# Fitting an antibody to an inhibitor I9 domain

A surface that mixes charged loops with greasy strands poses a chemical problem: a binder must cover the hydrophobic side chains while replacing the hydrogen bonds that polar groups would otherwise make with water. Here that surface belonged to an inhibitor I9 domain-containing protein from Longimicrobium, and the binder was an antibody Fv. Every structure and binding change below came from computational prediction, with nothing measured.

Target sequence: MADPGTPSYIVVFVDGTAPDAVVDALAAEHGFTPKHVFRNALQGFAAELAPEALDAVRRHPAVKYVEHDAPARVMGE

Starting antibody: VH: QVQLQQPGTELVNPGASLKMSCKTSGYTFTSQDMHWVKQTPGQGLEWIGAIDPGYGFTSYSQKFKGKATLTTDTSSSTAYMQLSSLTSEDSAVYYCARDSRYGFDYWGQGTSVTVSS VL: QIVLTQSPSSLAVSVGEKVTLSCKSSQSLLEPYSKRNLLAWYQQKSGRSPKLLLHWASTRHSGVPDRFTGSGSGTDFTLTISSVKAEDLAVYYCQQSLDNPLTFGGGTKLEIK

The two are predicted to dock like this:
């Protein structure tokens, strides 16, 4: 059975976190490329995270929570 | 070349609403947030809020909650701010400014709003 | 919210003089993970929109002349113009991006004698 693609996650940081700096460090250490960096309405990023990277991200002190980046469905009518 | 284009002037009546535009070009509109900033004549700069056009998230300064509403139209690469229940205190220059990891790297030319008495 | 206090409120200098502008923050702007100070400086000439000069307190934005330098850390920051030119006539604003709401200092107006 072929493995599914790497799932995408939204990672939310604790308030007051400078998201670019933390994302740069996590991405360099765990080898992912962020899809989007959230700087304003929330602080965090979206990325596809392999299981090792996801585990490391969940444990990082700046991370408040992680959730799946659910794909939006476009109903073409 | 990155450009943010705003209408130059708006004259409006008290109590009305005003929706102003910030039309962007020269970059991928959904890749970076848009900020709105108020400048009163002879005074400083006030942050109003920001919108994430890719995911639709917004953030507002508490002072401007209920006054300002931020929206986008991704098909036209345009950000909008609506100001409601206008008073003379809303007379100001309003800028849109593009977010970056380095600060606000590109600014519109500003929309000068005058609320008539 | 984080208050930024700029001083002096205005000054007038001659071309070629050195100018030092102060921005003081009500709390530290040092981001604990990156060790960067999340402070930017903007220049606004009359009738124009602000222009980004420096970010992370001391890093010059692309195209900004060498005579503009930034220094400081934590709560105390300075913008130095080593040899003022006539074209530097403007209001200078500092801005913090550590915490929402984002805030600006009240500005320093630089006049040329």
């Amino acid at each position: 059975m072929a493995d599914p693609g790497t799932p995408s996650y939204i990672v939310v940081f604790v308030d007051g976190t400078a998201p670019d700096a933390v994302v740069d460090a996590l991405a360099a250490e765990h080898g992912f490329t962020p899809k989007h960096v959230f700087r304003n309405a929330l602080q965090g990023f979206a990325a596809e995270l392999a299981p090792e990277a996801l585990d490391a991200v969940r444990r990082h002190p700046a991370v408040k929570y992680v959730e799946h980046d659910a794909p939006a469905r476009v109903m073409g009518e | 070349q990155v450009q943010l284009q705003q209408p130059g002037t708006e004259l409006v009546n008290p109590g009305a609403s005003l929706k102003m535009s910030c039309k962007t070009s020269g970059y991928t509109f959904t890749s970076q947030d848009m900020h709105w900033v108020k400048q009163t004549p002879g005074q400083g700069l006030e942050w109003i809020g920001a919108i994430d056009p890719g995911y639709g998230f917004t953030s507002y300064s508490q002072k401007f909650k209920g006054k300002a509403t931020l929206t986008t139209d991704t098909s036209s690469s345009t950000a909008y701010m609506q100001l409601s229940s206008l008073t003379s205190e809303d007379s100001a220059v309003y800028y849109c400014a593009r977010d970056s990891r380095y600060g606000f790297d590109y600014w519109g030319q500003g929309t000068s709003v005058t609320v008539s008495s | 919210q984080i208050v930024l206090t700029q001083s002096p409120s205005s000054l007038a200098v001659s071309v070629g003089e050195k100018v030092t502008l102060s921005c003081k923050s009500s709390q530290s702007l040092l981001e604990p993970y990156s060790k960067r100070n999340l402070l930017a400086w903007y220049q606004q000439k009359s009738g124009r929109s602000p222009k980004l000069l420096l970010h992370w307190a001391s890093t010059r934005h692309s195209g900004v002349p060498d005579r503009f330098t930034g220094s400081g850390s934590g709560t105390d920051f300075t913008l130095t113009i080593s040899s003022v030119k006539a074209e530097d006539l403007a209001v200078y604003y500092c801005q913090q991006s550590l915490d929402n709401p984002l805030t600006f200092g009240g500005g320093t107006k630089l006049e040329i004698k």

H: and L: mark the antibody's heavy and light chains, each numbered sequentially. Residues without a prefix, such as H36, belong to the target.

At the start, H:D33, H:D99 and L:N100 hydrogen-bonded to the target loop at N40. H:Y55 and H:F57 covered F38 on a neighbouring strand, while L:E31 and L:Y33 rested on A18 and V22. Each mutant was compared with the running best, initially this design.

## S to T at position H:31, Y to G at L:33

This mutant was a poorer predicted binder. In CDR-H1, H:S31 had only grazed H36, while L:Y33 in CDR-L1 had packed against V22. No reliable pose emerged. Losing the whole aromatic ring was the likelier cause, though the edits were not separated.

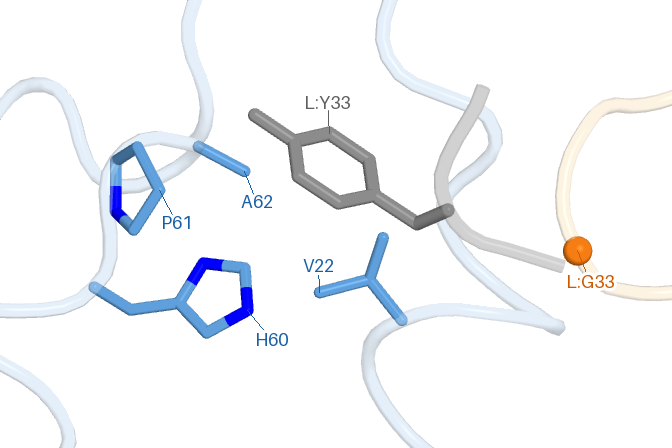
Y to G at L:33 near V22, H60, P61 and A62, with the old side chain gray, the new orange and target residues blue. These views use one predicted model apiece and draw its polar contacts as dashes; a bond that most other predictions lack is treated as absent in the text.

## L to H at position L:98, D to L at L:99

These CDR-L3 edits were predicted to be beneficial and became the running best. Neither original residue had held a steady contact. Now L:H98 hydrogen-bonded to the G16 backbone and L:L99 lay against D15, where removing a negative charge may have eased the approach. L:E31 also reached T17, and L:Y33 traded V22 for P61.

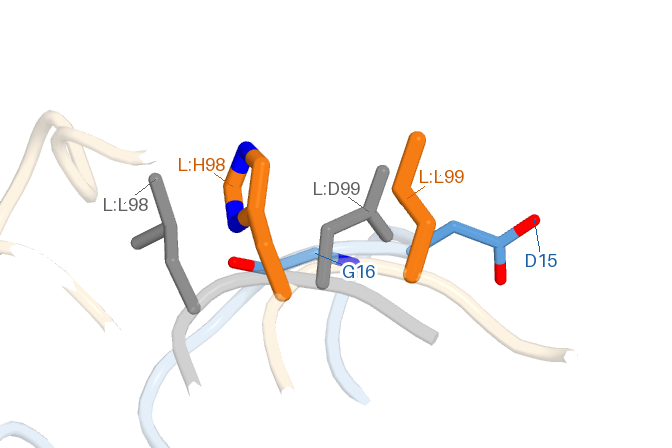
L to H at L:98 and D to L at L:99, beside D15 and G16.

## E to V at position L:31, Y to F at L:33

The pair was expected to hurt badly. L:E31 had rested on T17 and A18, and L:Y33 had covered H60, P61 and A62, hydrogen-bonding to the P61 backbone. The mutant could not be placed with confidence. Both edits removed polar groups from CDR-L1, and either might have mattered.

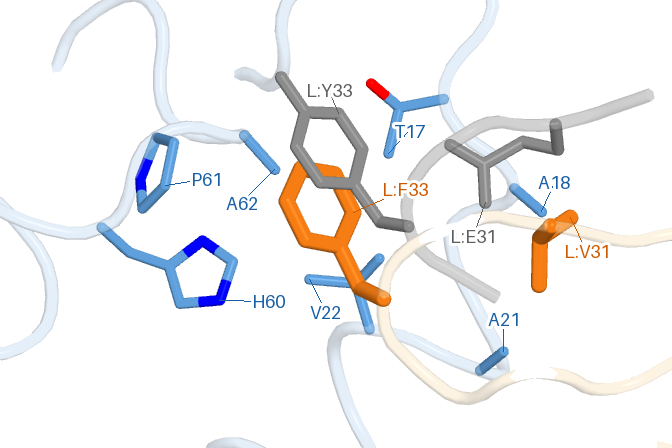
E to V at L:31 and Y to F at L:33, near T17, A18 and P61.

## Q to H at position H:32, R to E at H:101

This was a better predicted binder, and both edits were kept. H:Q32 had brushed R39, whereas histidine made no lasting contact. In CDR-H3, H:R101 gave up a salt bridge to D24 for a glutamate close to the like-charged D20. Those contacts did not explain the gain, although H:D33 and L:N100 formed new hydrogen bonds with N40.

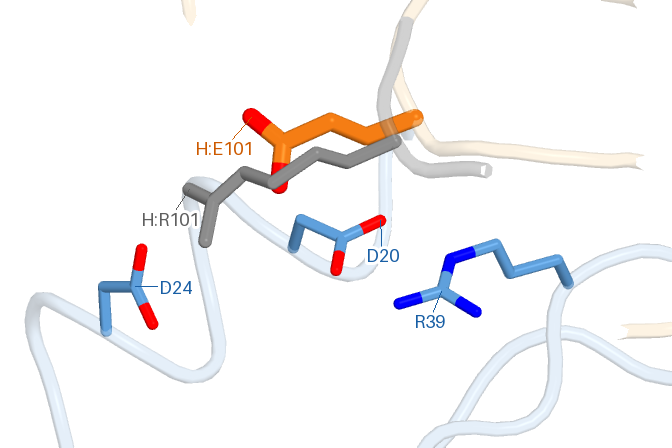
R to E at H:101, with D20, D24 and R39.

## D to W at position H:33, S to M at H:59, D to H at H:99, L to T at L:102

Together these were predicted to be strongly deleterious. H:D33 had bonded to the N40 backbone and H:S59 had packed on A41, while H:D99 and L:L102 had skimmed R39 and N40. The antibody adopted a different pose, with all three new heavy-chain residues against P61 and L:T102 making no steady contact. The bulkier groups probably could not fit around N40.

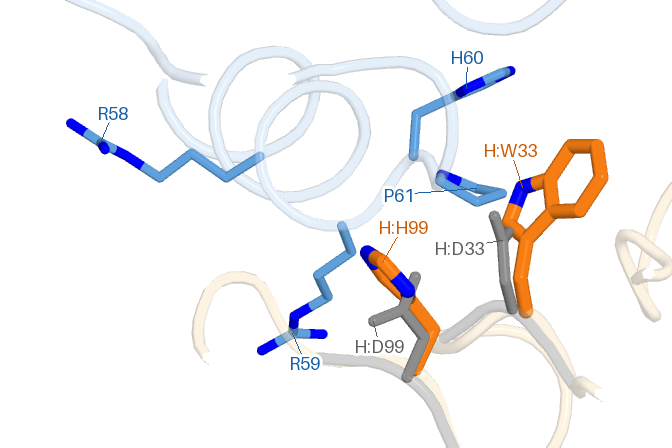
D to W at H:33 and D to H at H:99, near R59, H60 and P61, with the old binder laid onto the new pose.

## G to F at position H:54

This CDR-H2 edit was predicted to be neutral and was not kept. The ring packed against H36, which glycine had hardly reached. However, H:Y55 swapped I10 for A46 and the bonds to N40 were reshuffled, so gains and losses may have cancelled.

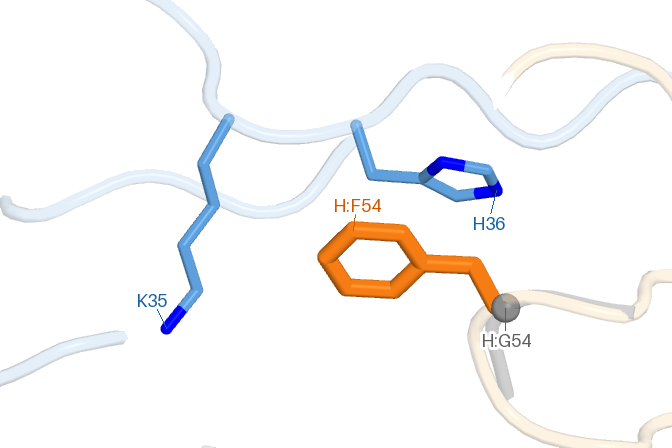
G to F at H:54, beside K35 and H36.

## E to F at position L:31

Predicted binding fell sharply. Glutamate had lain along T17 and A18, and phenylalanine left no credible pose. With the earlier valine mutant, this suggested that the loop suited a flexible polar side chain better than a hydrophobic one.

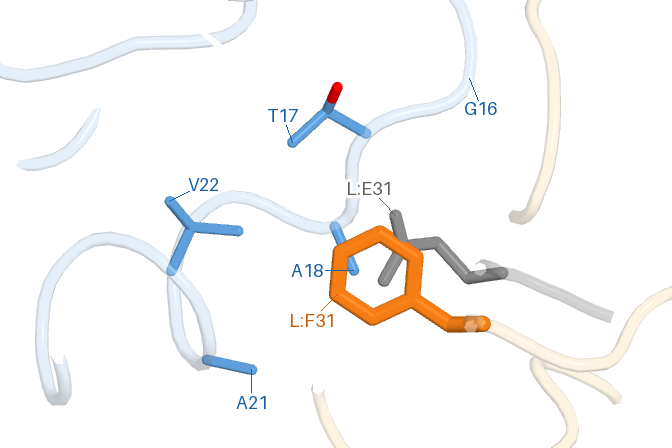
E to F at L:31, near T17, A18 and A21.

## D to Y at position H:33, A to T at H:50, R to F at L:36, N to A at L:100

This mutant was a far poorer predicted binder. H:D33 and L:N100 had hydrogen-bonded to N40, H:A50 in CDR-H2 had packed against it, and L:R36 had grazed A21. The pose became uncertain. Replacing two polar partners of N40 was a plausible cause, but no single edit could be blamed.

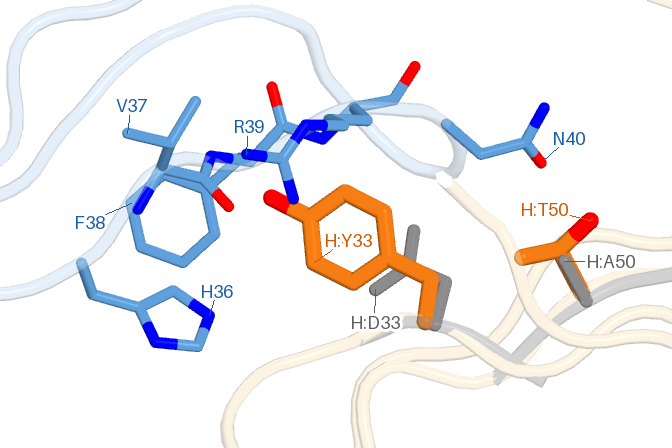
D to Y at H:33 and A to T at H:50, near F38, R39 and N40, with the mutant laid onto the earlier pose.

## A to H at position H:50

Histidine was expected to hurt severely. It kept alanine's contact with N40, added packing and a backbone hydrogen bond at A41, and N40 gained partners. Yet L:Y33 lost its hold on P61. The ring may have been too large, improving local contacts at the expense of the overall fit.

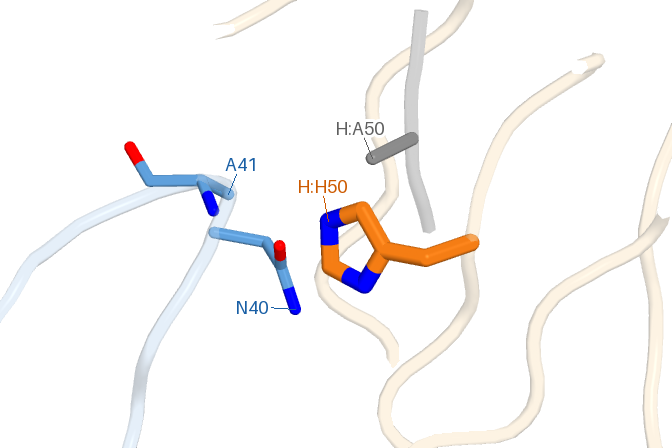
A to H at H:50, against N40 and A41.

## G to Y at position H:54, S to A at H:100, Y to F at L:33, L to E at L:99

The predicted effect was strongly deleterious. H:Y54 packed on H36, and H:A100 lost serine's faint contact with R39. L:F33 still covered P61 but lacked the hydroxyl to bond to its backbone. L:E99 lost contact with D15, perhaps through charge repulsion, and the neighbouring L:H98 lost its bond to G16.

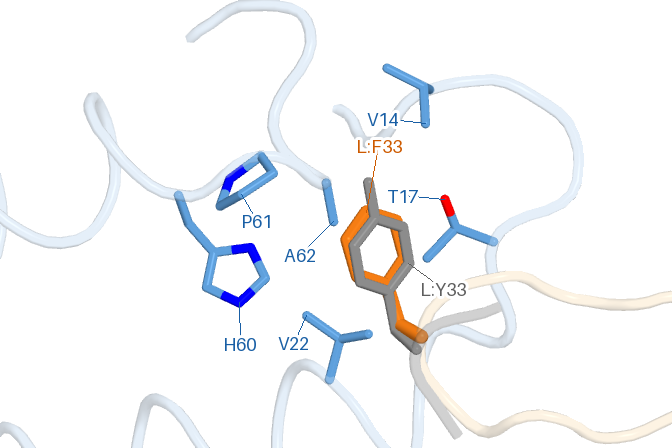
Y to F at L:33, near V22, H60, P61 and A62.

## E to S at position H:101

Serine made a much poorer predicted binder. Although it removed the like charge beside D20, it only skimmed D20 and R39, and L:N100 lost a bond to N40. Reaching the target apparently mattered more here than relieving the repulsion.

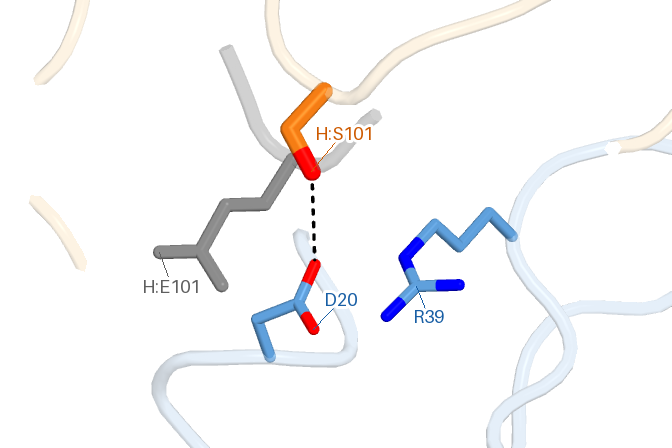
E to S at H:101, with D20 and R39.

## F to M at position H:57, L to K at L:99

These edits were expected to hurt considerably. Methionine in CDR-H2 still touched F38 and L42, though perhaps less snugly than a flat ring. Lysine lost leucine's contact with D15 and formed no salt bridge despite its opposite charge. Either edit could have been responsible.

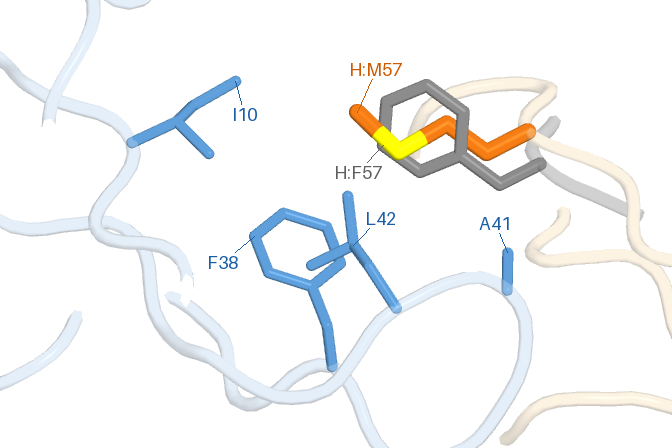
F to M at H:57, near I10, F38 and L42.

## G to F at position H:54, E to N at H:101, S to K at L:97, H to L at L:98

This combination was predicted to be beneficial, and all four edits entered the running best. H:F54 covered H36, and H:N101 packed against R39 without placing a charge beside D20. L:K97 just reached N40, where serine had made no steady contact. The restored L:L98 kept the packing on G16 but not the hydrogen bond. Since H:F54 alone had been neutral, the gain probably involved the other edits.

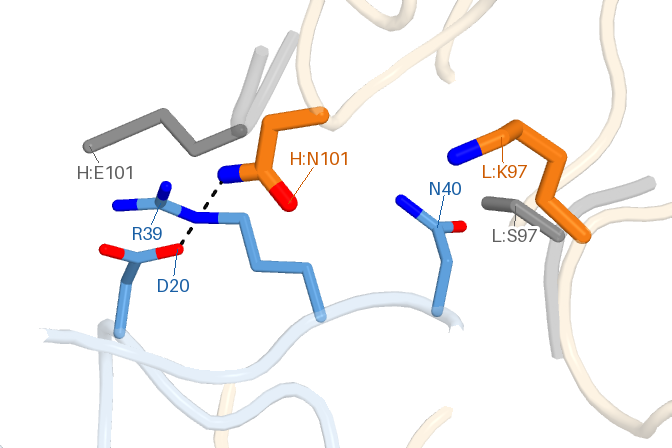
E to N at H:101 and S to K at L:97, with D20, R39 and N40.

## N to E at position H:101, S to A at L:34

Predicted binding weakened. Glutamate left R39 and again sat next to D20, while L:A34 lost serine's light touch on A18. Renewed repulsion was a reasonable explanation, though the second edit left some doubt.

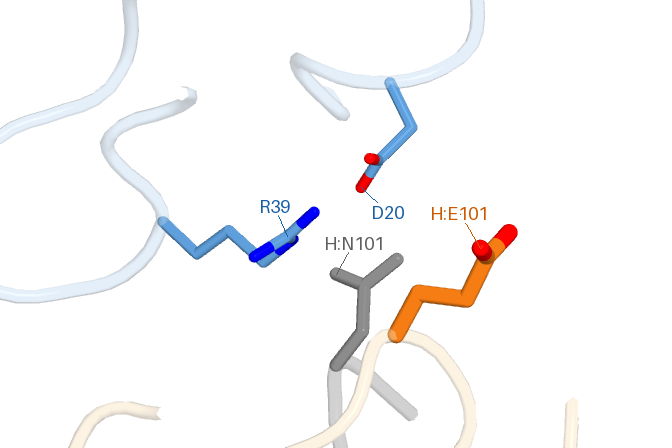
N to E at H:101, with D20 and R39.

## D to Q at position H:33, Y to W at H:55

A large loss of binding was predicted. H:D33 had hydrogen-bonded to N40, while H:Y55 had covered H36, F38 and A46 and bonded to D69. No dependable pose was found. Glutamine's extra length or tryptophan's bulk and missing hydroxyl could have upset these contacts.

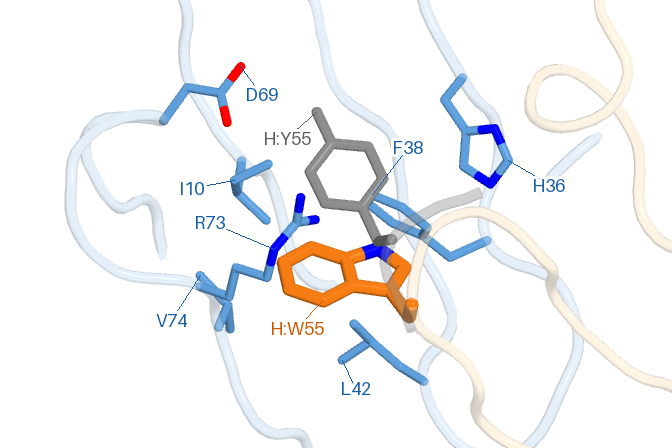
Y to W at H:55, near H36, F38 and D69.

## S to Y at position H:59, N to Q at L:100

This pair was predicted to be highly deleterious. H:S59 had sat against A41, and L:N100 had bonded to the N40 backbone. Both side chains grew and the pose could no longer be assigned, suggesting little spare room for at least one of them.

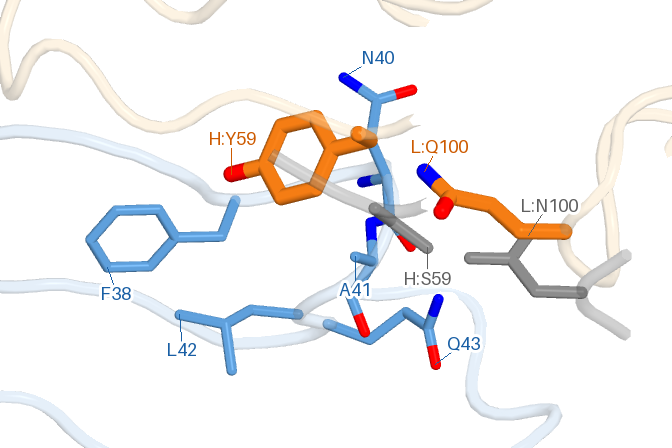
S to Y at H:59 and N to Q at L:100, around N40, A41 and L42.

## A to T at position H:50

Threonine was expected to help and was carried forward. Alanine had by now only brushed N40, whereas threonine packed against both N40 and A41 with no other contacts changing. It seemed to fill a gap too small for histidine. Its earlier appearance among several edits had concealed this potential.

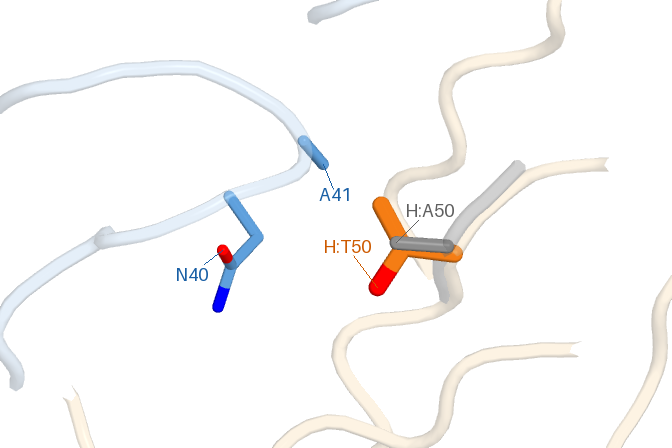
A to T at H:50, against N40 and A41.

## D to R at position H:99, Y to F at L:33

The predicted effect was neutral, and the running best stayed. In a shifted pose, H:R99 exchanged aspartate's bond to N40 for a salt bridge with D20, but approached the like-charged R39. H:D33 left N40 to pair with R39. L:F33 kept its packing on T17 and A62 without the backbone bond to A62. The new interactions may have offset the lost ones.

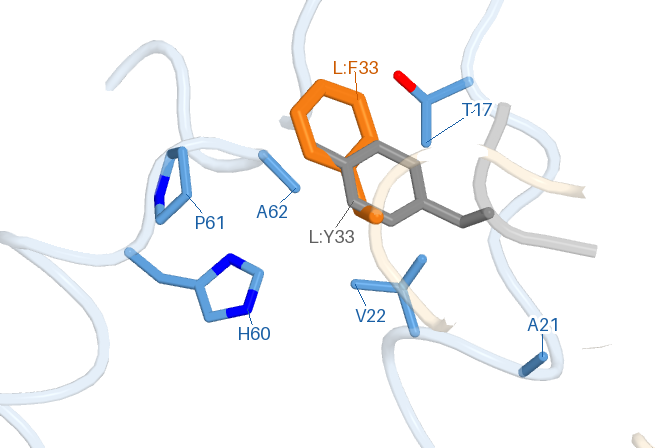
Y to F at L:33, near T17, P61 and A62.

## The overall best design

The mutant that added H:T50 alone was the overall best, a far better predicted binder than the start, with a confidently modelled interface. It carried H:H32, H:T50, H:F54, H:N101, L:K97 and L:L99.

Final sequence: VH: QVQLQQPGTELVNPGASLKMSCKTSGYTFTSHDMHWVKQTPGQGLEWIGTIDPFYGFTSYSQKFKGKATLTTDTSSSTAYMQLSSLTSEDSAVYYCARDSNYGFDYWGQGTSVTVSS VL: QIVLTQSPSSLAVSVGEKVTLSCKSSQSLLEPYSKRNLLAWYQQKSGRSPKLLLHWASTRHSGVPDRFTGSGSGTDFTLTISSVKAEDLAVYYCQQKLLNPLTFGGGTKLEIK

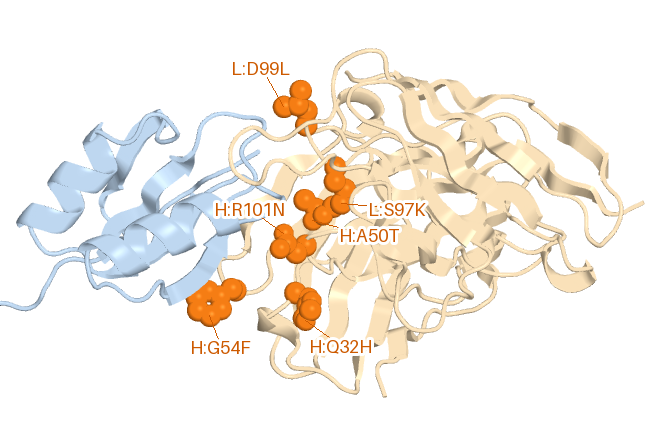
The final complex, with the target pale blue, the binder pale orange and side chains that differ from the start as orange spheres.

## What this target wants

The predictions favored surrounding N40 with hydrogen-bonding side chains: H:D33, H:D99, L:K97 and L:N100. Beside them, they favored a small residue at H:59 and threonine at H:50. At H:101, neutral asparagine reached both D20 and R39 in the final model.

On the strands, they favored aromatics, with H:Y55 covering F38 and bonding to D69, and H:F57 spanning I10, F38, L42 and M75. H:D52 bonded to H36, where a ring at H:54 was tolerated. The light chain did best with glutamate at L:31 along T17 and A18, an aromatic at L:33 near A62, and leucines at L:98 and L:99 against G16 and D15.

Single edits argued against phenylalanine at L:31, histidine at H:50 and serine at H:101. Combined edits suggested, less firmly, avoiding bulk at H:33 and H:59, glycine at L:33 and charge at L:99.